# Editing a minibinder against mannose-binding lectin

The target is mannose-binding lectin, a sugar-recognizing protein, of which the chain shown may be a single domain.

Target sequence: MAAQDTATTDERDLIWNPPHGHDGGQLFKAVQNGNVNVSALNVYTHDGPGDHEVIKAIEVEWTNGQTHKYGHASGPSTSTTFHKSERITKFIIYGGDWVDAIYYESTRLPGGWKAGGSGGIPAEQDIGNGVFVGLWGNAGFDIDSLGGVFESSKDKADK

The binding site combines strand residues, including Y70, K69 and D144, with loops bearing H22, H72, D97, W98, F141 and D142. The binder is a helical protein of 78 residues.

Starting binder: MARLMTEEEADFLARVLEEVLERLEEEGVTTLERAEEILEELVPDDENREMYLRDGIKYLRRVLGYSREDYEEYRRRR

All structures and binding outcomes here come from computation, and none is measured at the bench. Each trial is compared with the baseline, the best design up to that point. Edits always refer to binder residues.

## Helix 1 and the ends of the binder

Carrying L13Y, the binder is predicted to form a far weaker interaction than the baseline. L13, in helix 1, packs against the target's F141, whereas the tyrosine variant cannot be placed with confidence. A larger, more polar ring may suit this hydrophobic contact less well than leucine.

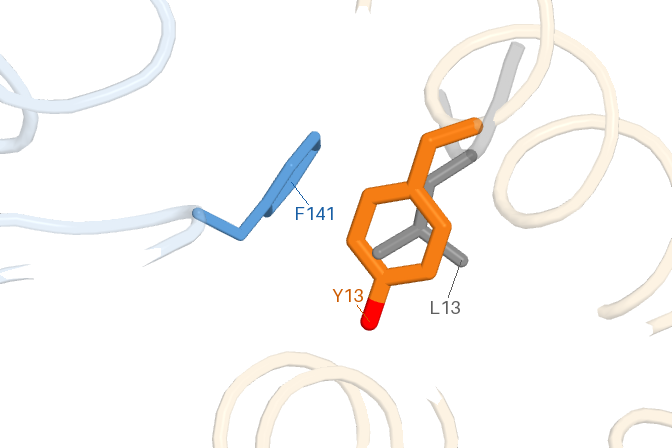
L13Y beside the target's F141, with the variant laid onto the earlier pose and the old side chain in gray, the new one in orange and target residues in blue. Here and below, any dashes link polar atoms that lie close in one sampled model; only those that persist from model to model count as bonds in the text.

Should the binder carry A14L, its affinity is expected to fall. A14 also lies against the target's F141, and with leucine there no reliable pose emerges. The space may be too tight for a bulky hydrophobic group.

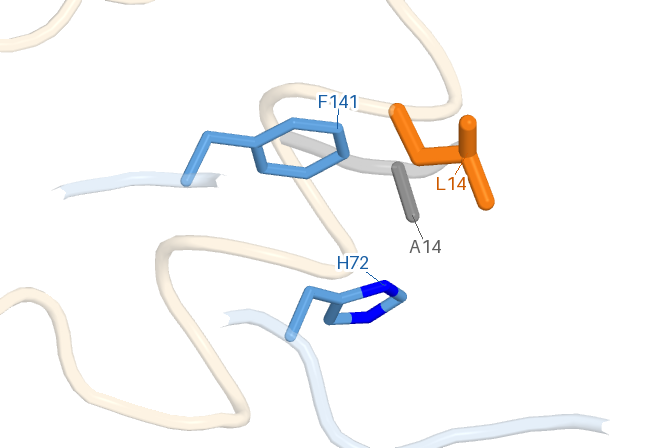
A14L near the target's H72 and F141.

With E72K, predicted binding holds. Neither side chain at this helix 4 position keeps a steady contact with the target, which probably explains why reversing the charge matters so little. The edit is not kept.

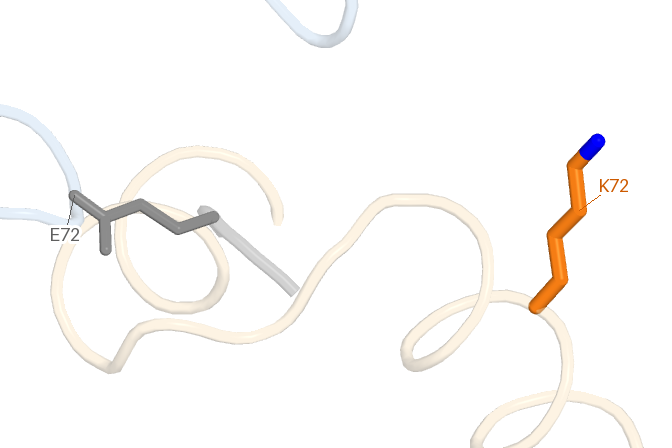
E72K, with the old binder laid onto the new pose and no target residue close enough to draw.

The E7K variant is modelled to bind more weakly than the baseline. E7, in helix 1, forms a salt bridge with the target's K69, and the variant's placement is uncertain. Lysine would put two positive charges together, so repulsion is a likely cause.

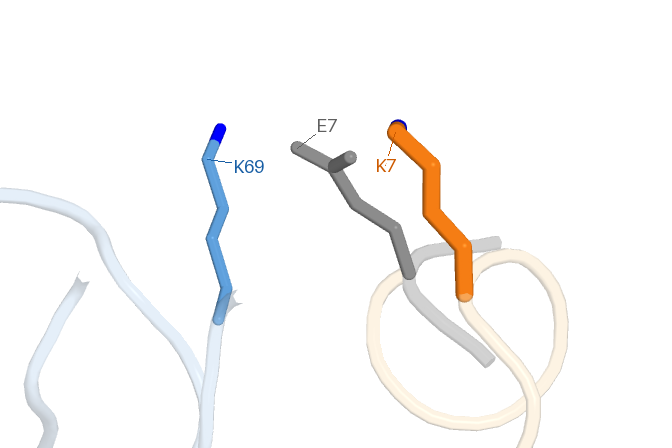
E7K next to the target's K69.

If the binder takes L17I, its predicted affinity drops. L17 is another helix 1 residue resting on the target's F141, and the isoleucine variant finds no dependable binding mode. The two side chains are equal in size, which suggests that shape matters, as isoleucine branches nearer the backbone.

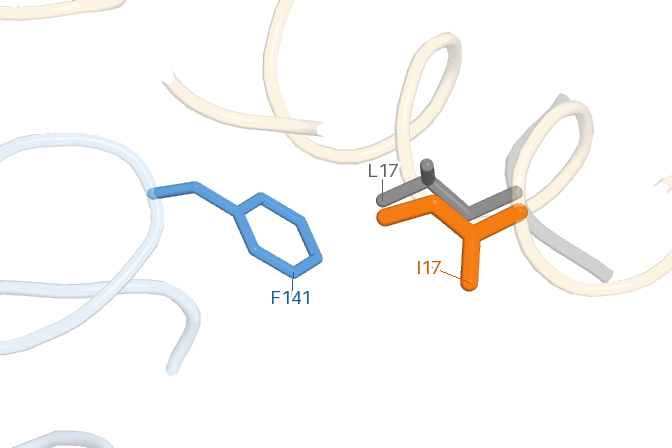
L17I beside the target's F141.

For L4V, computed binding worsens. L4, in the N-terminal loop, lies on the target's F28, Y70 and A139. The shorter valine may not reach across this hydrophobic patch, although the variant's pose is too uncertain to show it.

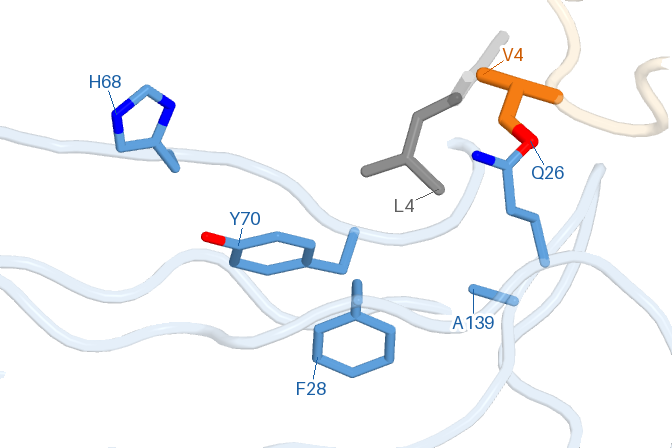
L4V near the target's F28, Y70 and A139.

Carrying R75L, the binder roughly matches the baseline in predicted strength. This helix 4 position makes no lasting target contact as arginine or leucine, so the new hydrophobic group apparently has nothing to engage. The starting design remains the baseline.

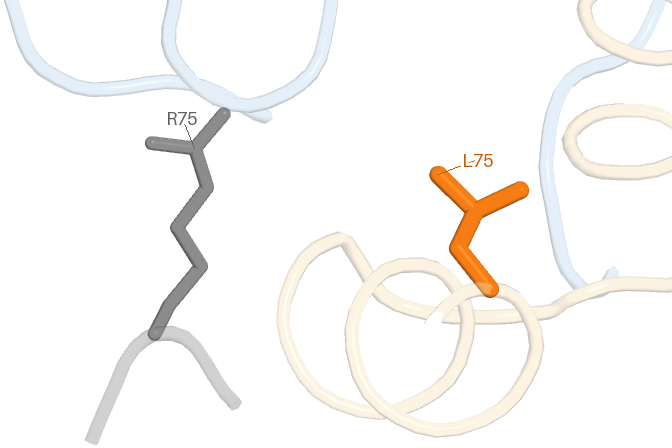
R75L, with the old binder laid onto the new pose and no target residue within drawing range.

## Helices 1, 3 and 4 across the site

Should the binder carry D11Q, L13F, R54K and Y66E together, its affinity is expected to fall sharply. In the baseline, D11 hydrogen-bonds to the target's H72 and L13 meets its F141, while R54 and Y66 only graze its Q26 and W98, respectively. The variant yields no trustworthy pose. Another ring at position 13 is a plausible liability, but the loss cannot be assigned to any one edit.

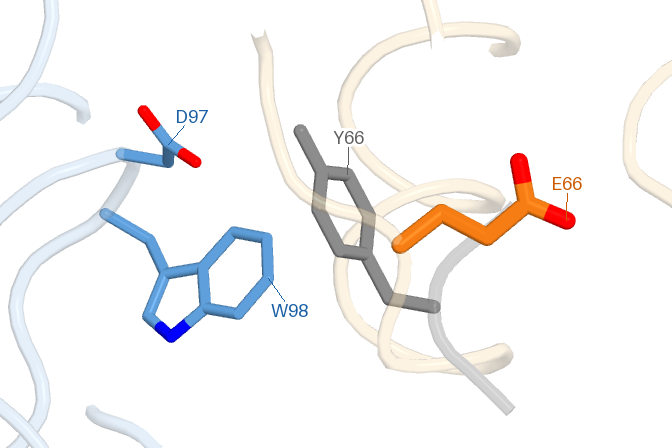
Y66E near the target's D97 and W98.

With A10L, predicted binding improves. Alanine and leucine at this helix 1 position both sit against the target's H72 and F141, and the larger side chain probably covers more of these rings. The binder's D55 stops packing against F141, yet the net effect is favorable. A10L is carried into the new baseline.

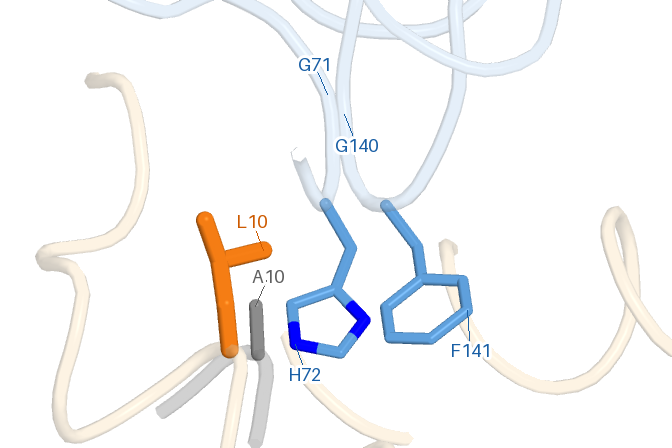
A10L among the target's G71, H72, G140 and F141.

Carrying L13Y, R54L, Y59L and R68H, the binder is computed to interact more weakly than this baseline. Y13 still packs against the target's F141, so a ring can be accommodated in this setting. L54 gives up a marginal contact with the target's Q26, and L59 merely brushes its H46, whereas Y59 lies on both H46 and F141.

In helix 4, R68 hydrogen-bonds to the target's H22 and forms a salt bridge with its D97. Histidine loses both, instead lying against G96, D97 and W98 and hydrogen-bonding to W98 and the D97 backbone. The binder's R62 gains packing with the target's G48 and P49, but its D55 comes close to the like-charged target residue D144. Reduced packing and repulsion may both contribute, and no edit is isolated.

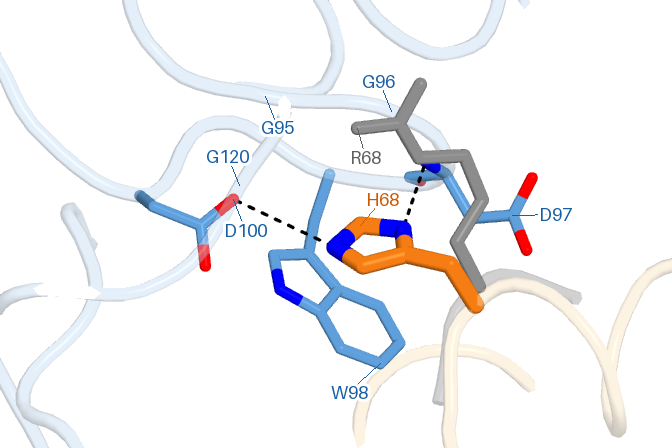
R68H near the target's G96, D97 and W98, with the old binder laid onto the new pose.

Should the binder carry F12Y, I57L, V63R and R68S, its affinity is predicted to rise greatly. Positions 12 and 57 have no steady target contact before or after, and R63, in helix 3, gains only a light touch on the target's D47 and P49. S68 gives up the salt bridge but hydrogen-bonds to the target's H22 and D97. These contacts do not readily explain so large a gain. All four edits enter the baseline.

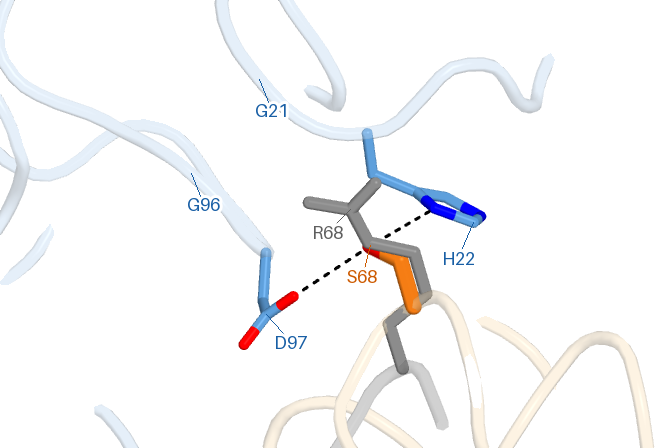
R68S beside the target's G21, H22, G96 and D97.

With the reversal S68R, computed binding holds. Arginine packs against the target's H22 and D97, keeps the backbone hydrogen bond to D97 and adds one to the G21 backbone, while the binder's Y71 also reaches H22. The preceding gain therefore probably stems from one or more of F12Y, I57L and V63R. Serine stays in the baseline.

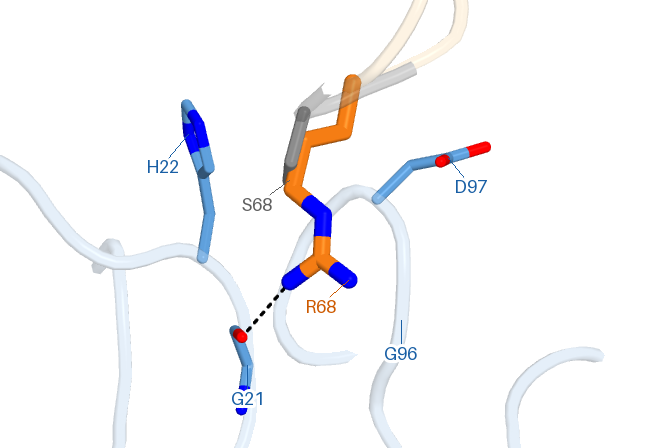
S68R beside the target's G21, H22, G96 and D97.

## Helix 1 and the N-terminal loop

The L17R variant is predicted to bind far more weakly than the baseline. Arginine still contacts the target's F141 and adds a salt bridge to its D142, but the pose shifts. Although the binder gains contacts with the target's Q26 and D23, its L4, D55 and Y59 lose their packing on A139, G140 and F141, respectively, and D55 approaches the negative D144. The new salt bridge appears not to repay the disturbed packing. As with isoleucine, leucine's shape seems hard to replace here.

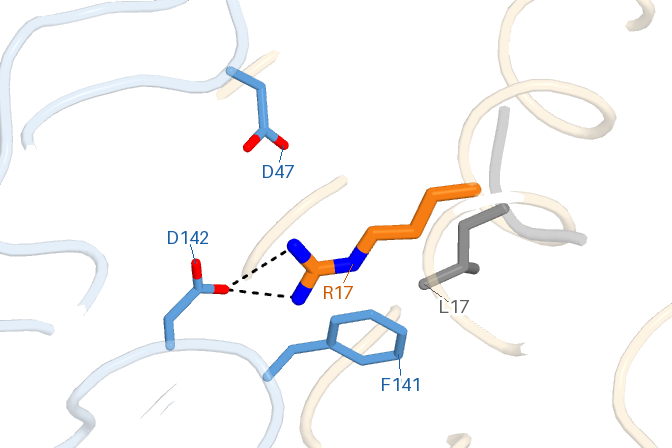
L17R near the target's D47, F141 and D142.

If the binder takes R3L, its modelled affinity falls steeply. Either residue at this loop position only skims the target's Q26, though the neighboring binder residue L4 loses contact with the target's A139. The contacts do not account for a drop this large, but an exposed hydrophobic side chain may unsettle the loop.

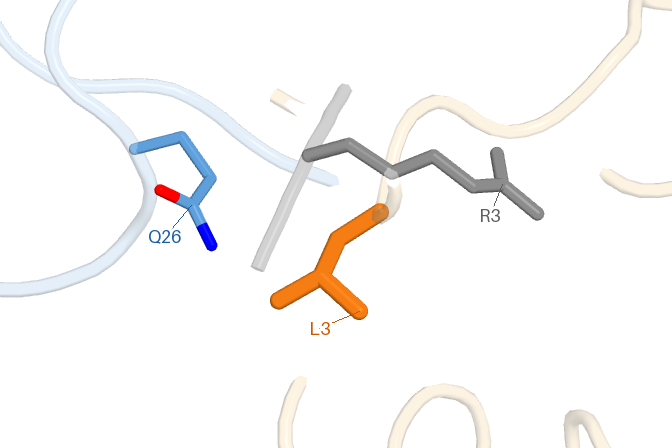
R3L near the target's Q26.

For R3Q, L4I, A14D and R62K together, predicted binding is essentially unchanged. Q3 stays polar and marginally in contact with the target's Q26, while I4 loses leucine's packing on its Y70 and A139. D14 lies against the target's H72 as well as F141, so alanine is not the only residue that fits there.

In helix 3, K62 loses arginine's contact with the target's V54, retains W98 and the D142 salt bridge, and adds a salt bridge to D144 and a hydrogen bond to the I143 backbone. The binder's Y59, R61 and R63 also gain contacts. Gains may offset losses, so none of these edits is shown to be neutral alone, and the baseline is retained.

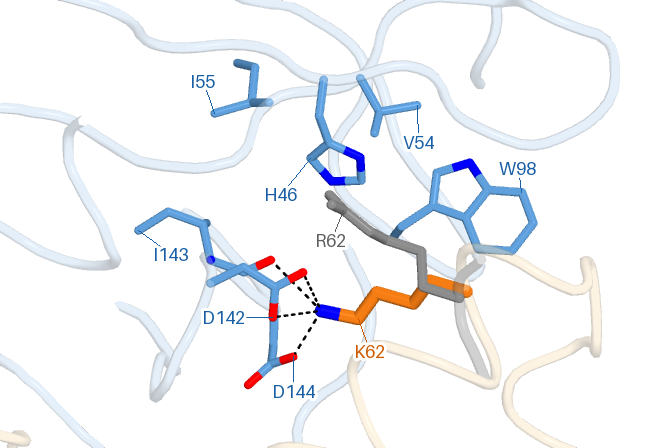
R62K among the target's V54, W98, D142, I143 and D144.

Carrying D11P, the binder is predicted to form a much weaker interaction than the baseline. D11 hydrogen-bonds to the target's H72, and the proline variant has no credible pose. Proline lacks a backbone amide hydrogen and probably distorts helix 1, which presents much of the interface.

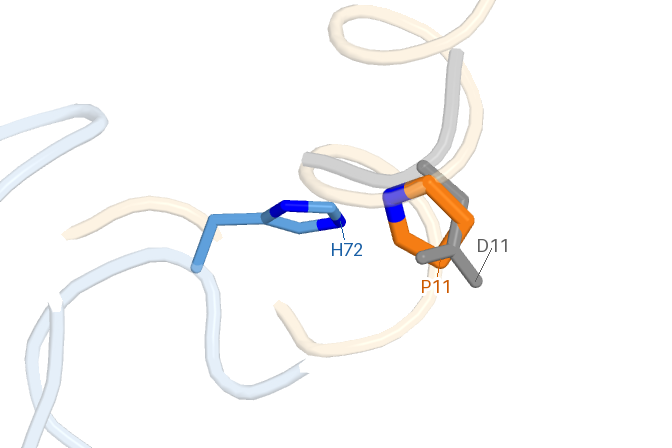
D11P next to the target's H72.

Should the binder carry D11T, its affinity is expected to hold steady. Threonine makes only slight contact with the target's H72, and the binder's E7 loses its salt bridge with the target's K69. Meanwhile, the binder's R61, Y71 and E72 gain contacts with the target's H22, perhaps compensating. The H72 hydrogen bond thus seems dispensable, which points to backbone distortion as the problem with proline. The edit is not kept.

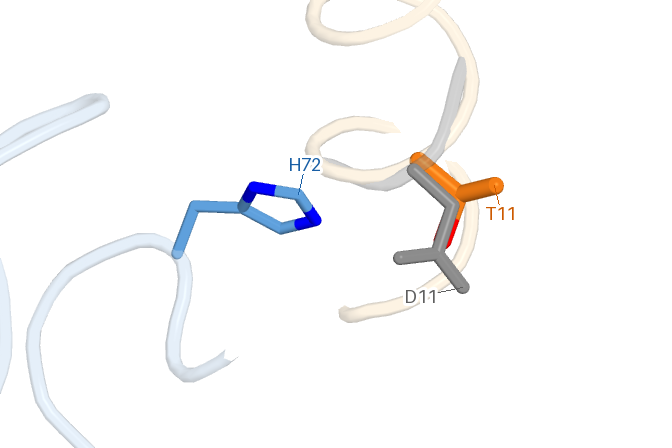
D11T next to the target's H72.

## What the target asks of a binder

The best design carries A10L, F12Y, I57L, V63R and R68S. It has a confidently modelled interface and is predicted to bind far better than the starting design.

Final binder: MARLMTEEELDYLARVLEEVLERLEEEGVTTLERAEEILEELVPDDENREMYLRDGLKYLRRRLGYSSEDYEEYRRRR

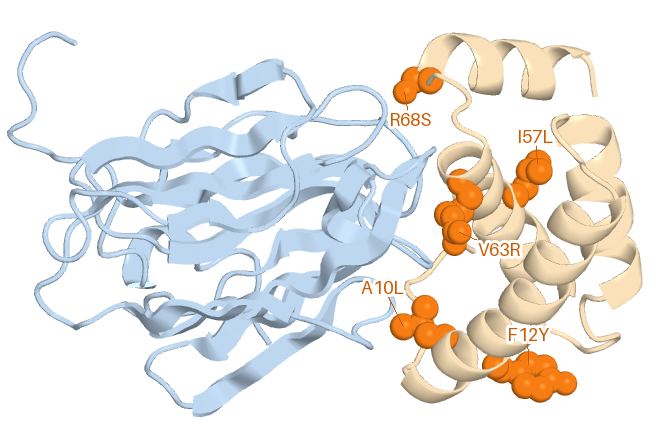
The final complex, with the target in pale blue, the binder in pale orange and side chains that differ from the start as orange spheres.

The predictions favor a close-fitting hydrophobic surface around the target's F141, supplied by binder residues M5, L10, L13, A14, L17 and Y59. Leucine is preferred to alanine at position 10 and is the best residue tried at 13 and 17, while position 14 favors alanine over leucine. The binder's L4 covers the target's Y70 and A139.

Polar contacts surround this core. Binder positions 58 and 62 offer positive charges to the target's D144 and D142, D55 hydrogen-bonds to its F141 backbone, and R61 and either serine or arginine at 68 engage its H22 and D97. Position 11 accepts aspartate or threonine. Y12, L57 and R63 are favored as a group, despite making little direct contact.

The predictions disfavor leucine at binder position 3, valine at 4, lysine at 7 opposite the target's K69, proline at 11, aromatic rings at 13, and isoleucine or arginine at 17.